# Side-chain swaps in a minibinder against a Clavibacter michiganensis PadR family transcriptional regulator

Target sequence: MSGVPTRQHPPERSFWNKAVLSLLVLHAIYAFERAHGYKVVSYLRDELALDVRGGTVYPLLNALETQGLLASIWLPGSGGPGRKEYYVTPDGKMELDRSCKTWFLFSETVSEALIKTAKEGGQ

Starting binder, 74 residues: DFDQFFQFKNPEDKKRAKKYITRIAKLKKKIKKNLKKLASGEGGNKEAIIRRIEKLQDKLDDVLDEFFKWADEQ

Co-folded model of the target and the binder:
């Protein structure tokens, strides 16, 4: 109990859910056009500062492929094991677009409600 | 189940993958043992058992992440 987390995240860092991570995984792969799984992990962790690891991301990749939102091809490794590279399917692009619109509308509504408090705090 | 993400062709890669898989299995067993202690009330202080499970889960997550990184980037 005496330890303070050194990562400086709230104690309830599971603030996001699978739907939000699924959206971000689709976004990442679409932005890269094609990506292997660990490139997505690195992007989410390093560029978006999310506390995620391969054990969370790889099951999401598998789920999105099973749903038909991602597809993959097998590529030989250049010095290691063969690996999958993922790309977003047409259905995946439709879902990405729909989810982005829903997120922007929701986030705008929440931000408008909260911005009054932020202004009154002098920040 | 890692076969759905990776193909291990040469013996050296298979050997390295097996080392990761063995370590992952050992950590899962330790977590399962501690979960049984928690459910049964054996093994002492409940809070100490919970903290031990959390540390083991963090280590398991790290080993999994290291394995995925090696397999996908090498």

The site on the regulator comprised helical residues around Tyr38 and Tyr58, a loop bearing Arg53, and a glycine-rich loop around Pro81 with its flanking strands. The binder met it mainly through its N-terminal loop, second helix and C-terminal tail. All structures and binding effects described here were computed, not measured. Each variant carried one swap in the binder, made on the best design so far.

## The faces of target Tyr58, Tyr38 and Pro81

The modeled complex suggested that p.Phe5Met greatly loosened binding relative to the starting design. Phe5, in the binder's N-terminal loop, had packed against target Tyr58 and Asn62, whereas the variant could not be placed reliably. A flexible methionine may be a poor substitute for a flat aromatic ring here.

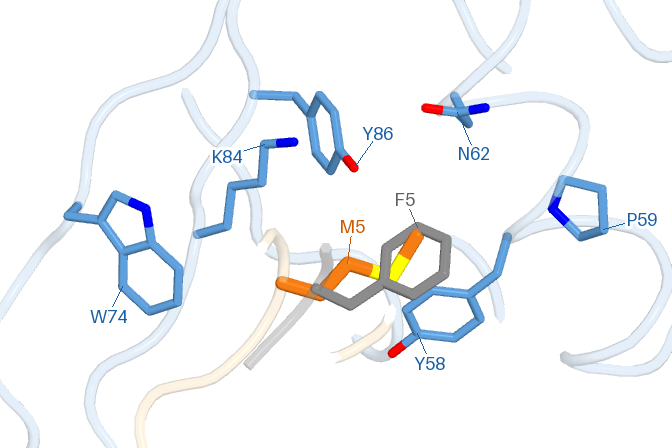
The p.Phe5Met swap near target Tyr58 and Asn62, with the old side chain gray, the new one orange and target residues blue. Throughout, dashed lines are the polar contacts of just the one model drawn; the discussion ignores those that don't recur across predictions.

Against the starting design, p.Lys69Glu was predicted to give a far poorer binder. Lys69, in helix 2, had rested against target Tyr38, and no dependable pose remained. Glutamate reverses the charge and shortens the aliphatic stretch that could cover the ring.

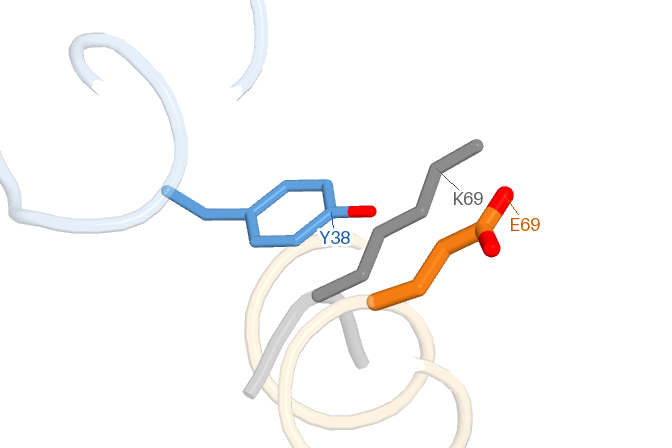
The p.Lys69Glu swap beside target Tyr38.

Predicted affinity for the p.Asp65Asn variant fell sharply. Asp65, in helix 2, had hydrogen-bonded to target Tyr38 and the Gly54 backbone, contacted Arg53 and formed a salt bridge with Arg45. The variant's placement was uncertain. Since asparagine is similar in size, the loss probably reflected charge or hydrogen-bond acceptance.

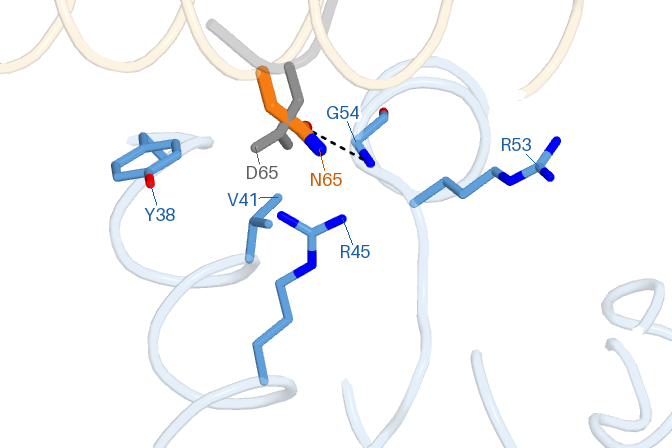
The p.Asp65Asn swap among target Tyr38, Arg45, Arg53 and Gly54.

For p.Ala71Trp, the predicted call was much worse. Ala71, late in helix 2, had only grazed target Pro81, and tryptophan yielded no trustworthy complex. So slight a contact did not explain the loss.

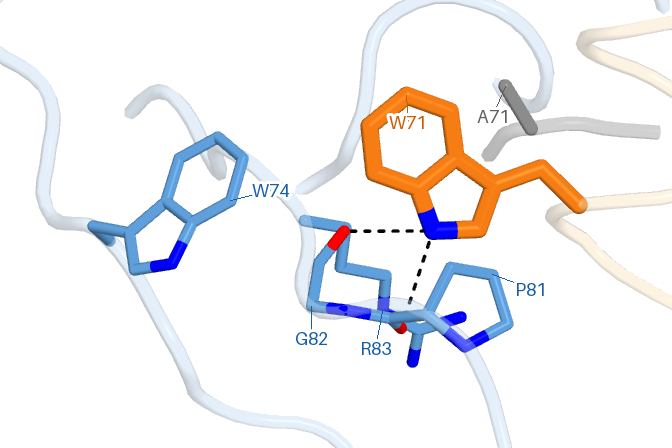
The p.Ala71Trp swap near target Trp74, Pro81 and Arg83.

## Helix 2, from target Arg53 to Arg83

Modeling suggested that p.Asp61Glu tightened binding, and this variant became the best design so far. Both side chains at this helix 2 position packed against target Arg53, while binder Asp65 lost its salt bridge to target Arg45. The contacts did not account for the gain, although a longer acidic side chain might lie more comfortably along the arginine.

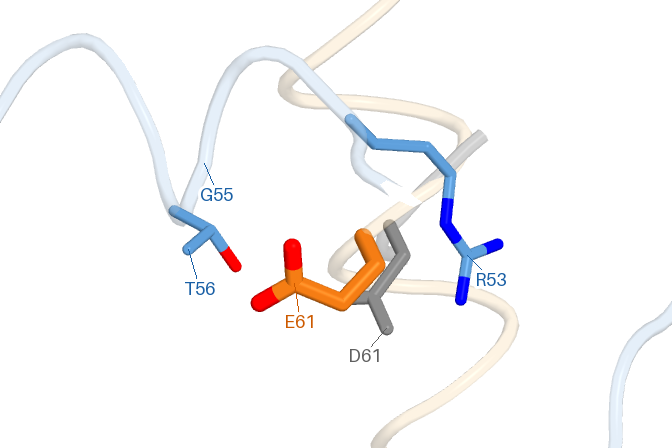
The p.Asp61Glu swap beside target Arg53.

Against the Glu61 design, p.Asp72Glu was predicted to bind far more poorly. Asp72, at the end of helix 2, had hydrogen-bonded to the backbone of target Gly37 and Tyr38. Glutamate kept the bonds to target Tyr58 and Arg83 and added one to His36, but lost both bonds to that backbone and the packing on Arg83. Binder Glu73 also left target Tyr38. The extra methylene presumably carried the carboxylate out of position.

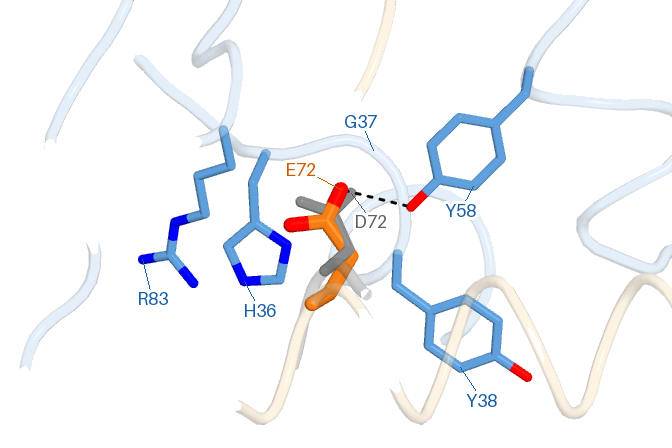
The p.Asp72Glu swap among target His36, Gly37, Tyr38, Tyr58 and Arg83.

Predicted affinity dropped steeply with p.Glu61Val. Glu61 had lain against target Arg53, but the valine variant had no well-defined pose. Unlike aspartate and glutamate, valine offers the arginine no complementary charge, which may explain the loss.

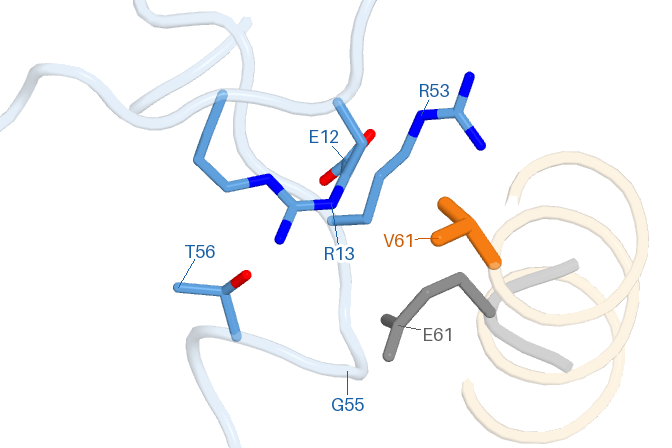
The p.Glu61Val swap near target Arg53, Gly55 and Thr56.

The computed verdict on p.Ala71Glu was much worse. A charged side chain replaced the methyl group that brushed target Pro81, and the complex could no longer be modeled with confidence. Any benefit from nearby target Arg83 was evidently insufficient.

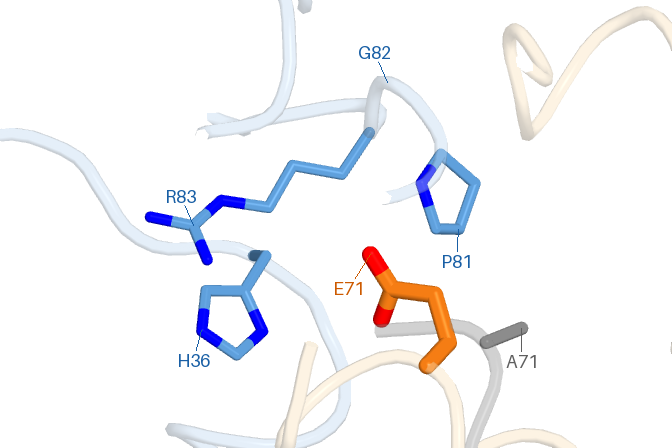
The p.Ala71Glu swap near target His36, Pro81 and Arg83.

Repeated on the Glu61 design, p.Lys69Glu greatly loosened binding in the model. Lysine had packed on target Tyr38, and glutamate again left the pose unresolved. A further acid between binder Asp65 and Glu73 may also have been unfavorable.

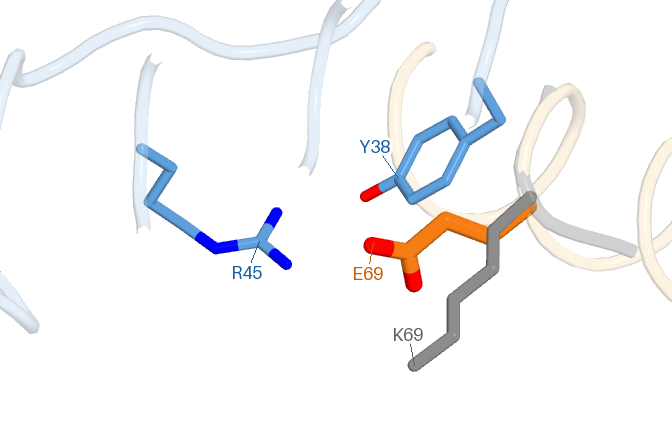
The p.Lys69Glu variant laid onto the earlier design's pose, with target Tyr38 and Arg45.

## The N-terminal loop and the residues around target Tyr58

Against the best design so far, p.Phe5Ile was predicted to leave a far poorer binder. No credible pose replaced the one in which Phe5 met target Tyr58 and Asn62. Together with the methionine result, this suggested that hydrophobicity alone could not stand in for the ring.

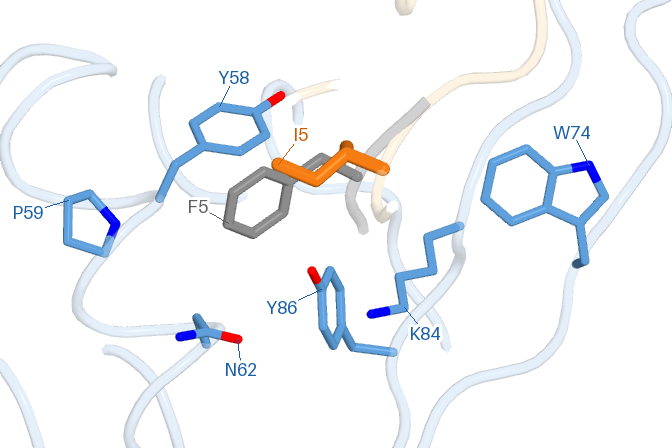
The p.Phe5Ile swap near target Tyr58, Pro59 and Asn62.

Predicted affinity for p.Asp72Thr was far lower. Asp72 had bonded to target Gly37, Tyr38, Tyr58 and Arg83, and the threonine variant could not be docked convincingly. With glutamate also disfavored, the position appeared to need both the carboxylate and its short reach.

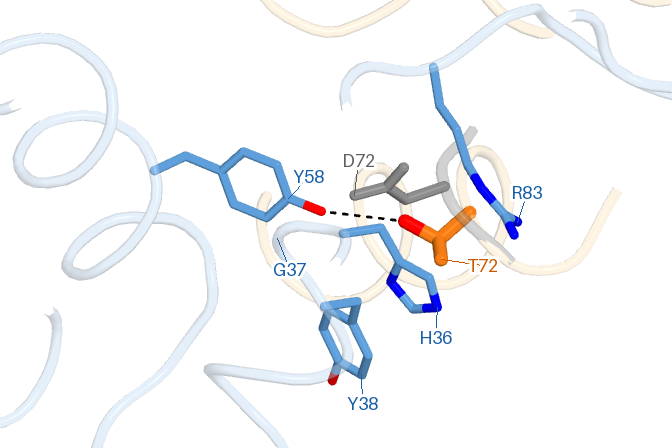
The p.Asp72Thr swap among target His36, Gly37, Tyr38 and Tyr58.

For p.Phe2Tyr, the predicted call was better, and the swap was carried forward alongside Glu61. Neither residue at this N-terminal position contacted the target consistently. Elsewhere, binder Phe6 gained packing on target Arg83, and binder Gln74 reached target Gly77 and hydrogen-bonded to the Ser78 backbone. The effect was presumably indirect, perhaps a shift in how the binder's ends settled.

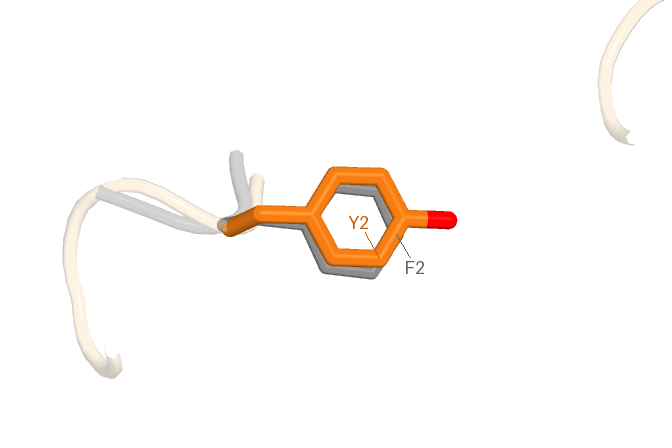
The p.Phe2Tyr swap, with no target residue close enough to be drawn.

The model indicated that p.Phe68Ser greatly loosened binding relative to the Tyr2 design. Phe68, in helix 2, had covered target Gly54 and Tyr58, and the variant's binding mode was uncertain. Glycine leaves open a surface that a large ring can occupy, and a small polar serine probably could not fill it.

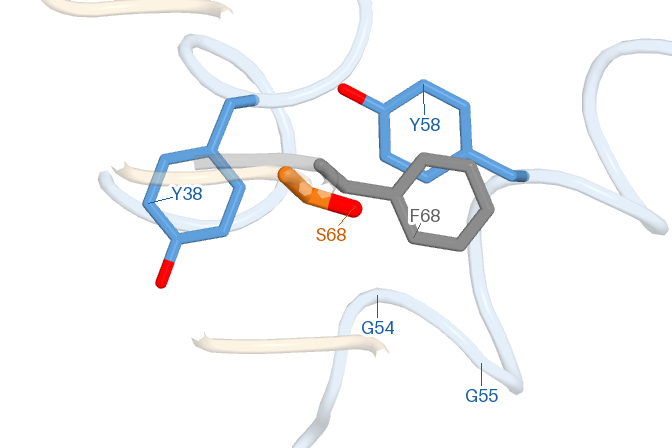
The p.Phe68Ser swap near target Tyr38, Gly54 and Tyr58.

Against the best design so far, p.Gln4Lys was predicted to leave binding essentially unchanged, and it was not retained. This loop position kept its backbone hydrogen bond to target Lys84 but lost the bond to Asn62. Binder Phe6 also left target Arg83, and binder Gln74 lost its bond to the target Pro81 backbone. These contacts seemed dispensable in this variant.

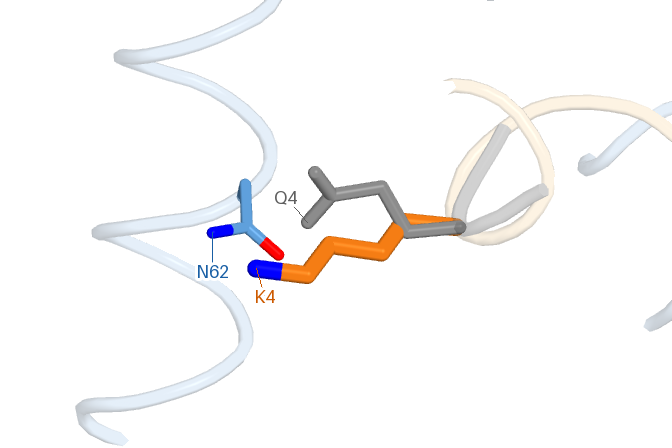
The p.Gln4Lys swap beside target Asn62.

## The target's glycine-rich loop and the Gly55 edge

Predicted affinity for the p.Glu73Ser variant went down. Glu73, in the binder's tail, had packed on target Tyr38, whereas serine merely skimmed Arg83. Binder Asp72 gained a hydrogen bond to target His36, but the Phe6 and Gln74 contacts that had arrived with Tyr2 disappeared. Serine was probably too short to brace the tail against the target's ring.

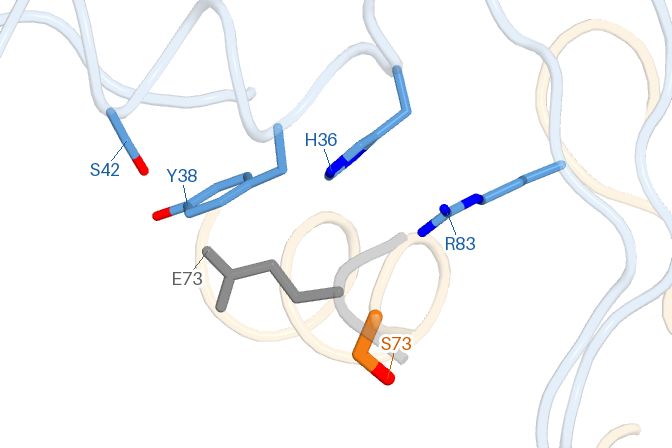
The p.Glu73Ser swap among target His36, Tyr38 and Arg83.

For p.Ala71Leu, the computed call was much worse. Alanine had sat at the edge of target Pro81, and leucine gave no reliable pose despite being nonpolar and helix-favoring. Those properties alone apparently did not suffice.

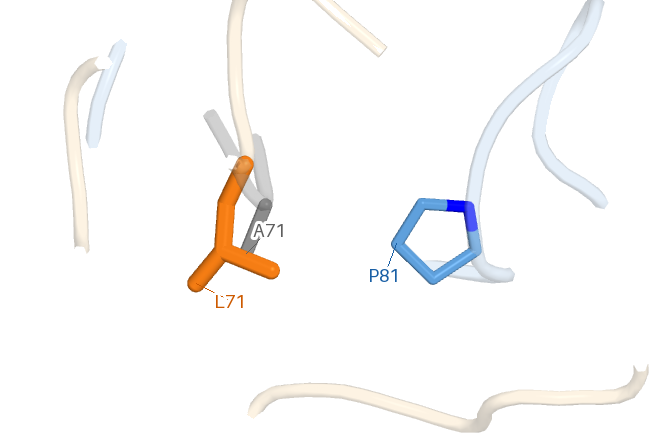
The p.Ala71Leu swap beside target Pro81.

The modeled complex suggested that p.Gln7Ala loosened binding. This loop position kept its packing and backbone-to-backbone hydrogen bond with target Gly82 but no longer reached Trp74. Binder Gln74 also lost its contacts with target Gly77, Ser78 and Pro81. Glutamine's reach across the tryptophan may have helped steady the adjoining target loop.

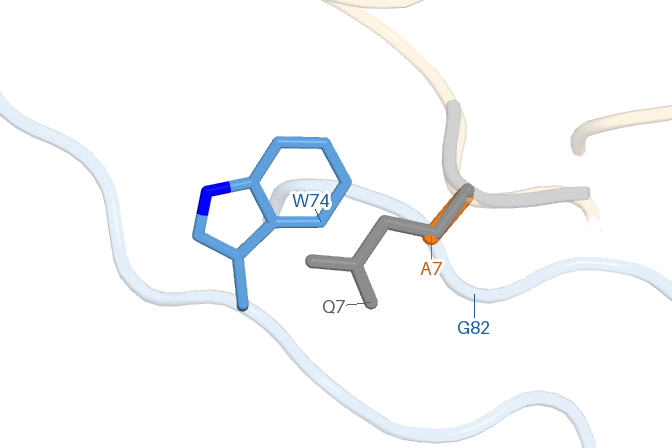
The p.Gln7Ala swap near target Trp74 and Gly82.

Against the best design so far, p.Ala71Ser was predicted to give a far poorer binder, with no dependable pose. Serine is close to alanine in size, so bulk could not explain every loss at this position. The faint contact with target Pro81 offered no answer, though the binder's own packing might require a small, nonpolar residue here.

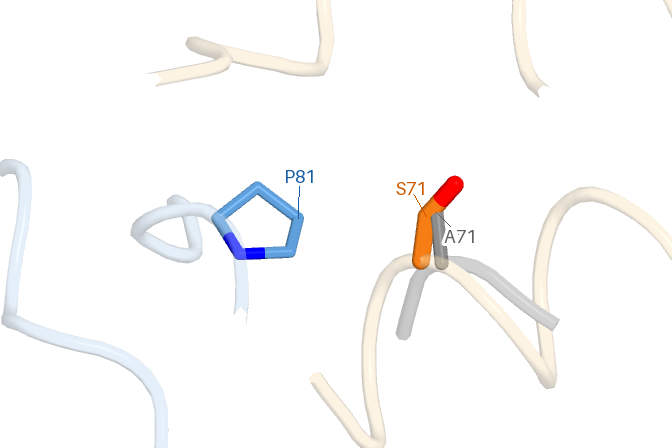
The p.Ala71Ser swap beside target Pro81.

Predicted affinity rose with p.Leu64Glu, which was retained. Both side chains at this helix 2 position made only marginal contact with target Gly55, but binder Glu61 gained a salt bridge to target Arg53. The added acid may have favored that pairing by making this helix face more negative.

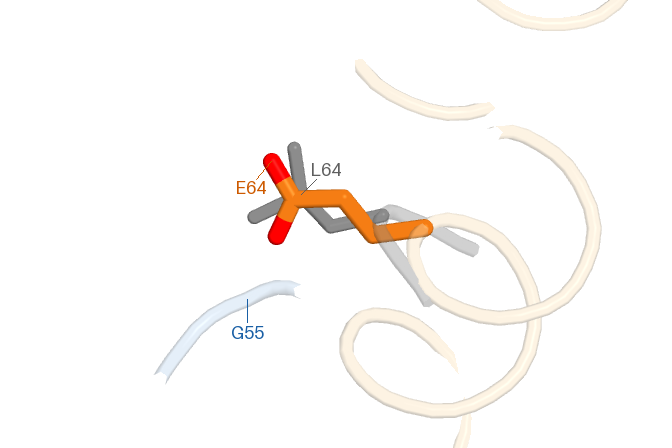
The p.Leu64Glu swap beside target Gly55.

## The resulting interface

The best design overall combined p.Phe2Tyr, p.Asp61Glu and p.Leu64Glu. Its interface was modeled with confidence, and it was predicted to bind far better than the starting design.

Final sequence: DYDQFFQFKNPEDKKRAKKYITRIAKLKKKIKKNLKKLASGEGGNKEAIIRRIEKLQDKLEDVEDEFFKWADEQ

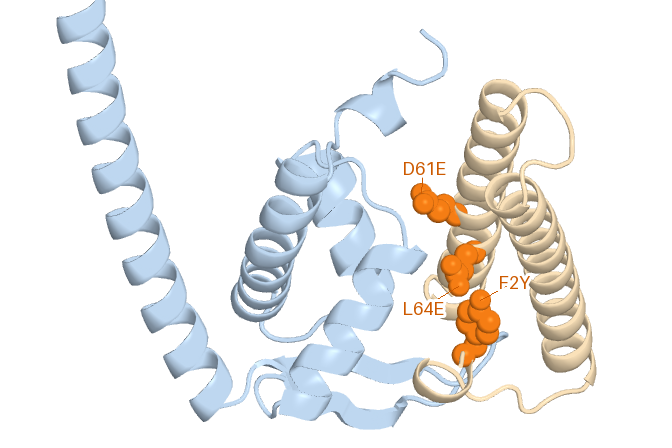
The whole final complex, with the target pale blue, the binder pale orange and the side chains that differ from the start as orange spheres.

The predictions favored aromatic rings at binder positions 5 and 68, against target Tyr58, and aspartates at 65 and 72, where hydrogen bonds reached target tyrosines and backbone. They also favored long side chains lying on target rings: Lys69 and Glu73 on Tyr38, and Gln7 on Trp74. Target Arg53 was best served by an acidic helix face, with binder Asp58, Glu61 and Asp62 forming salt bridges and Glu64 nearby. Tyrosine was preferred at binder position 2, apparently indirectly, while position 4 tolerated lysine.

The changes that the predictions disfavored were removing the rings at binder positions 5 and 68, neutralizing 61 or 65, lengthening or neutralizing Asp72, reversing the charge at 69, and shortening 7 or 73. Binder Ala71 was best left alone, since none of the replacements tried was tolerated despite its minimal contact with the target.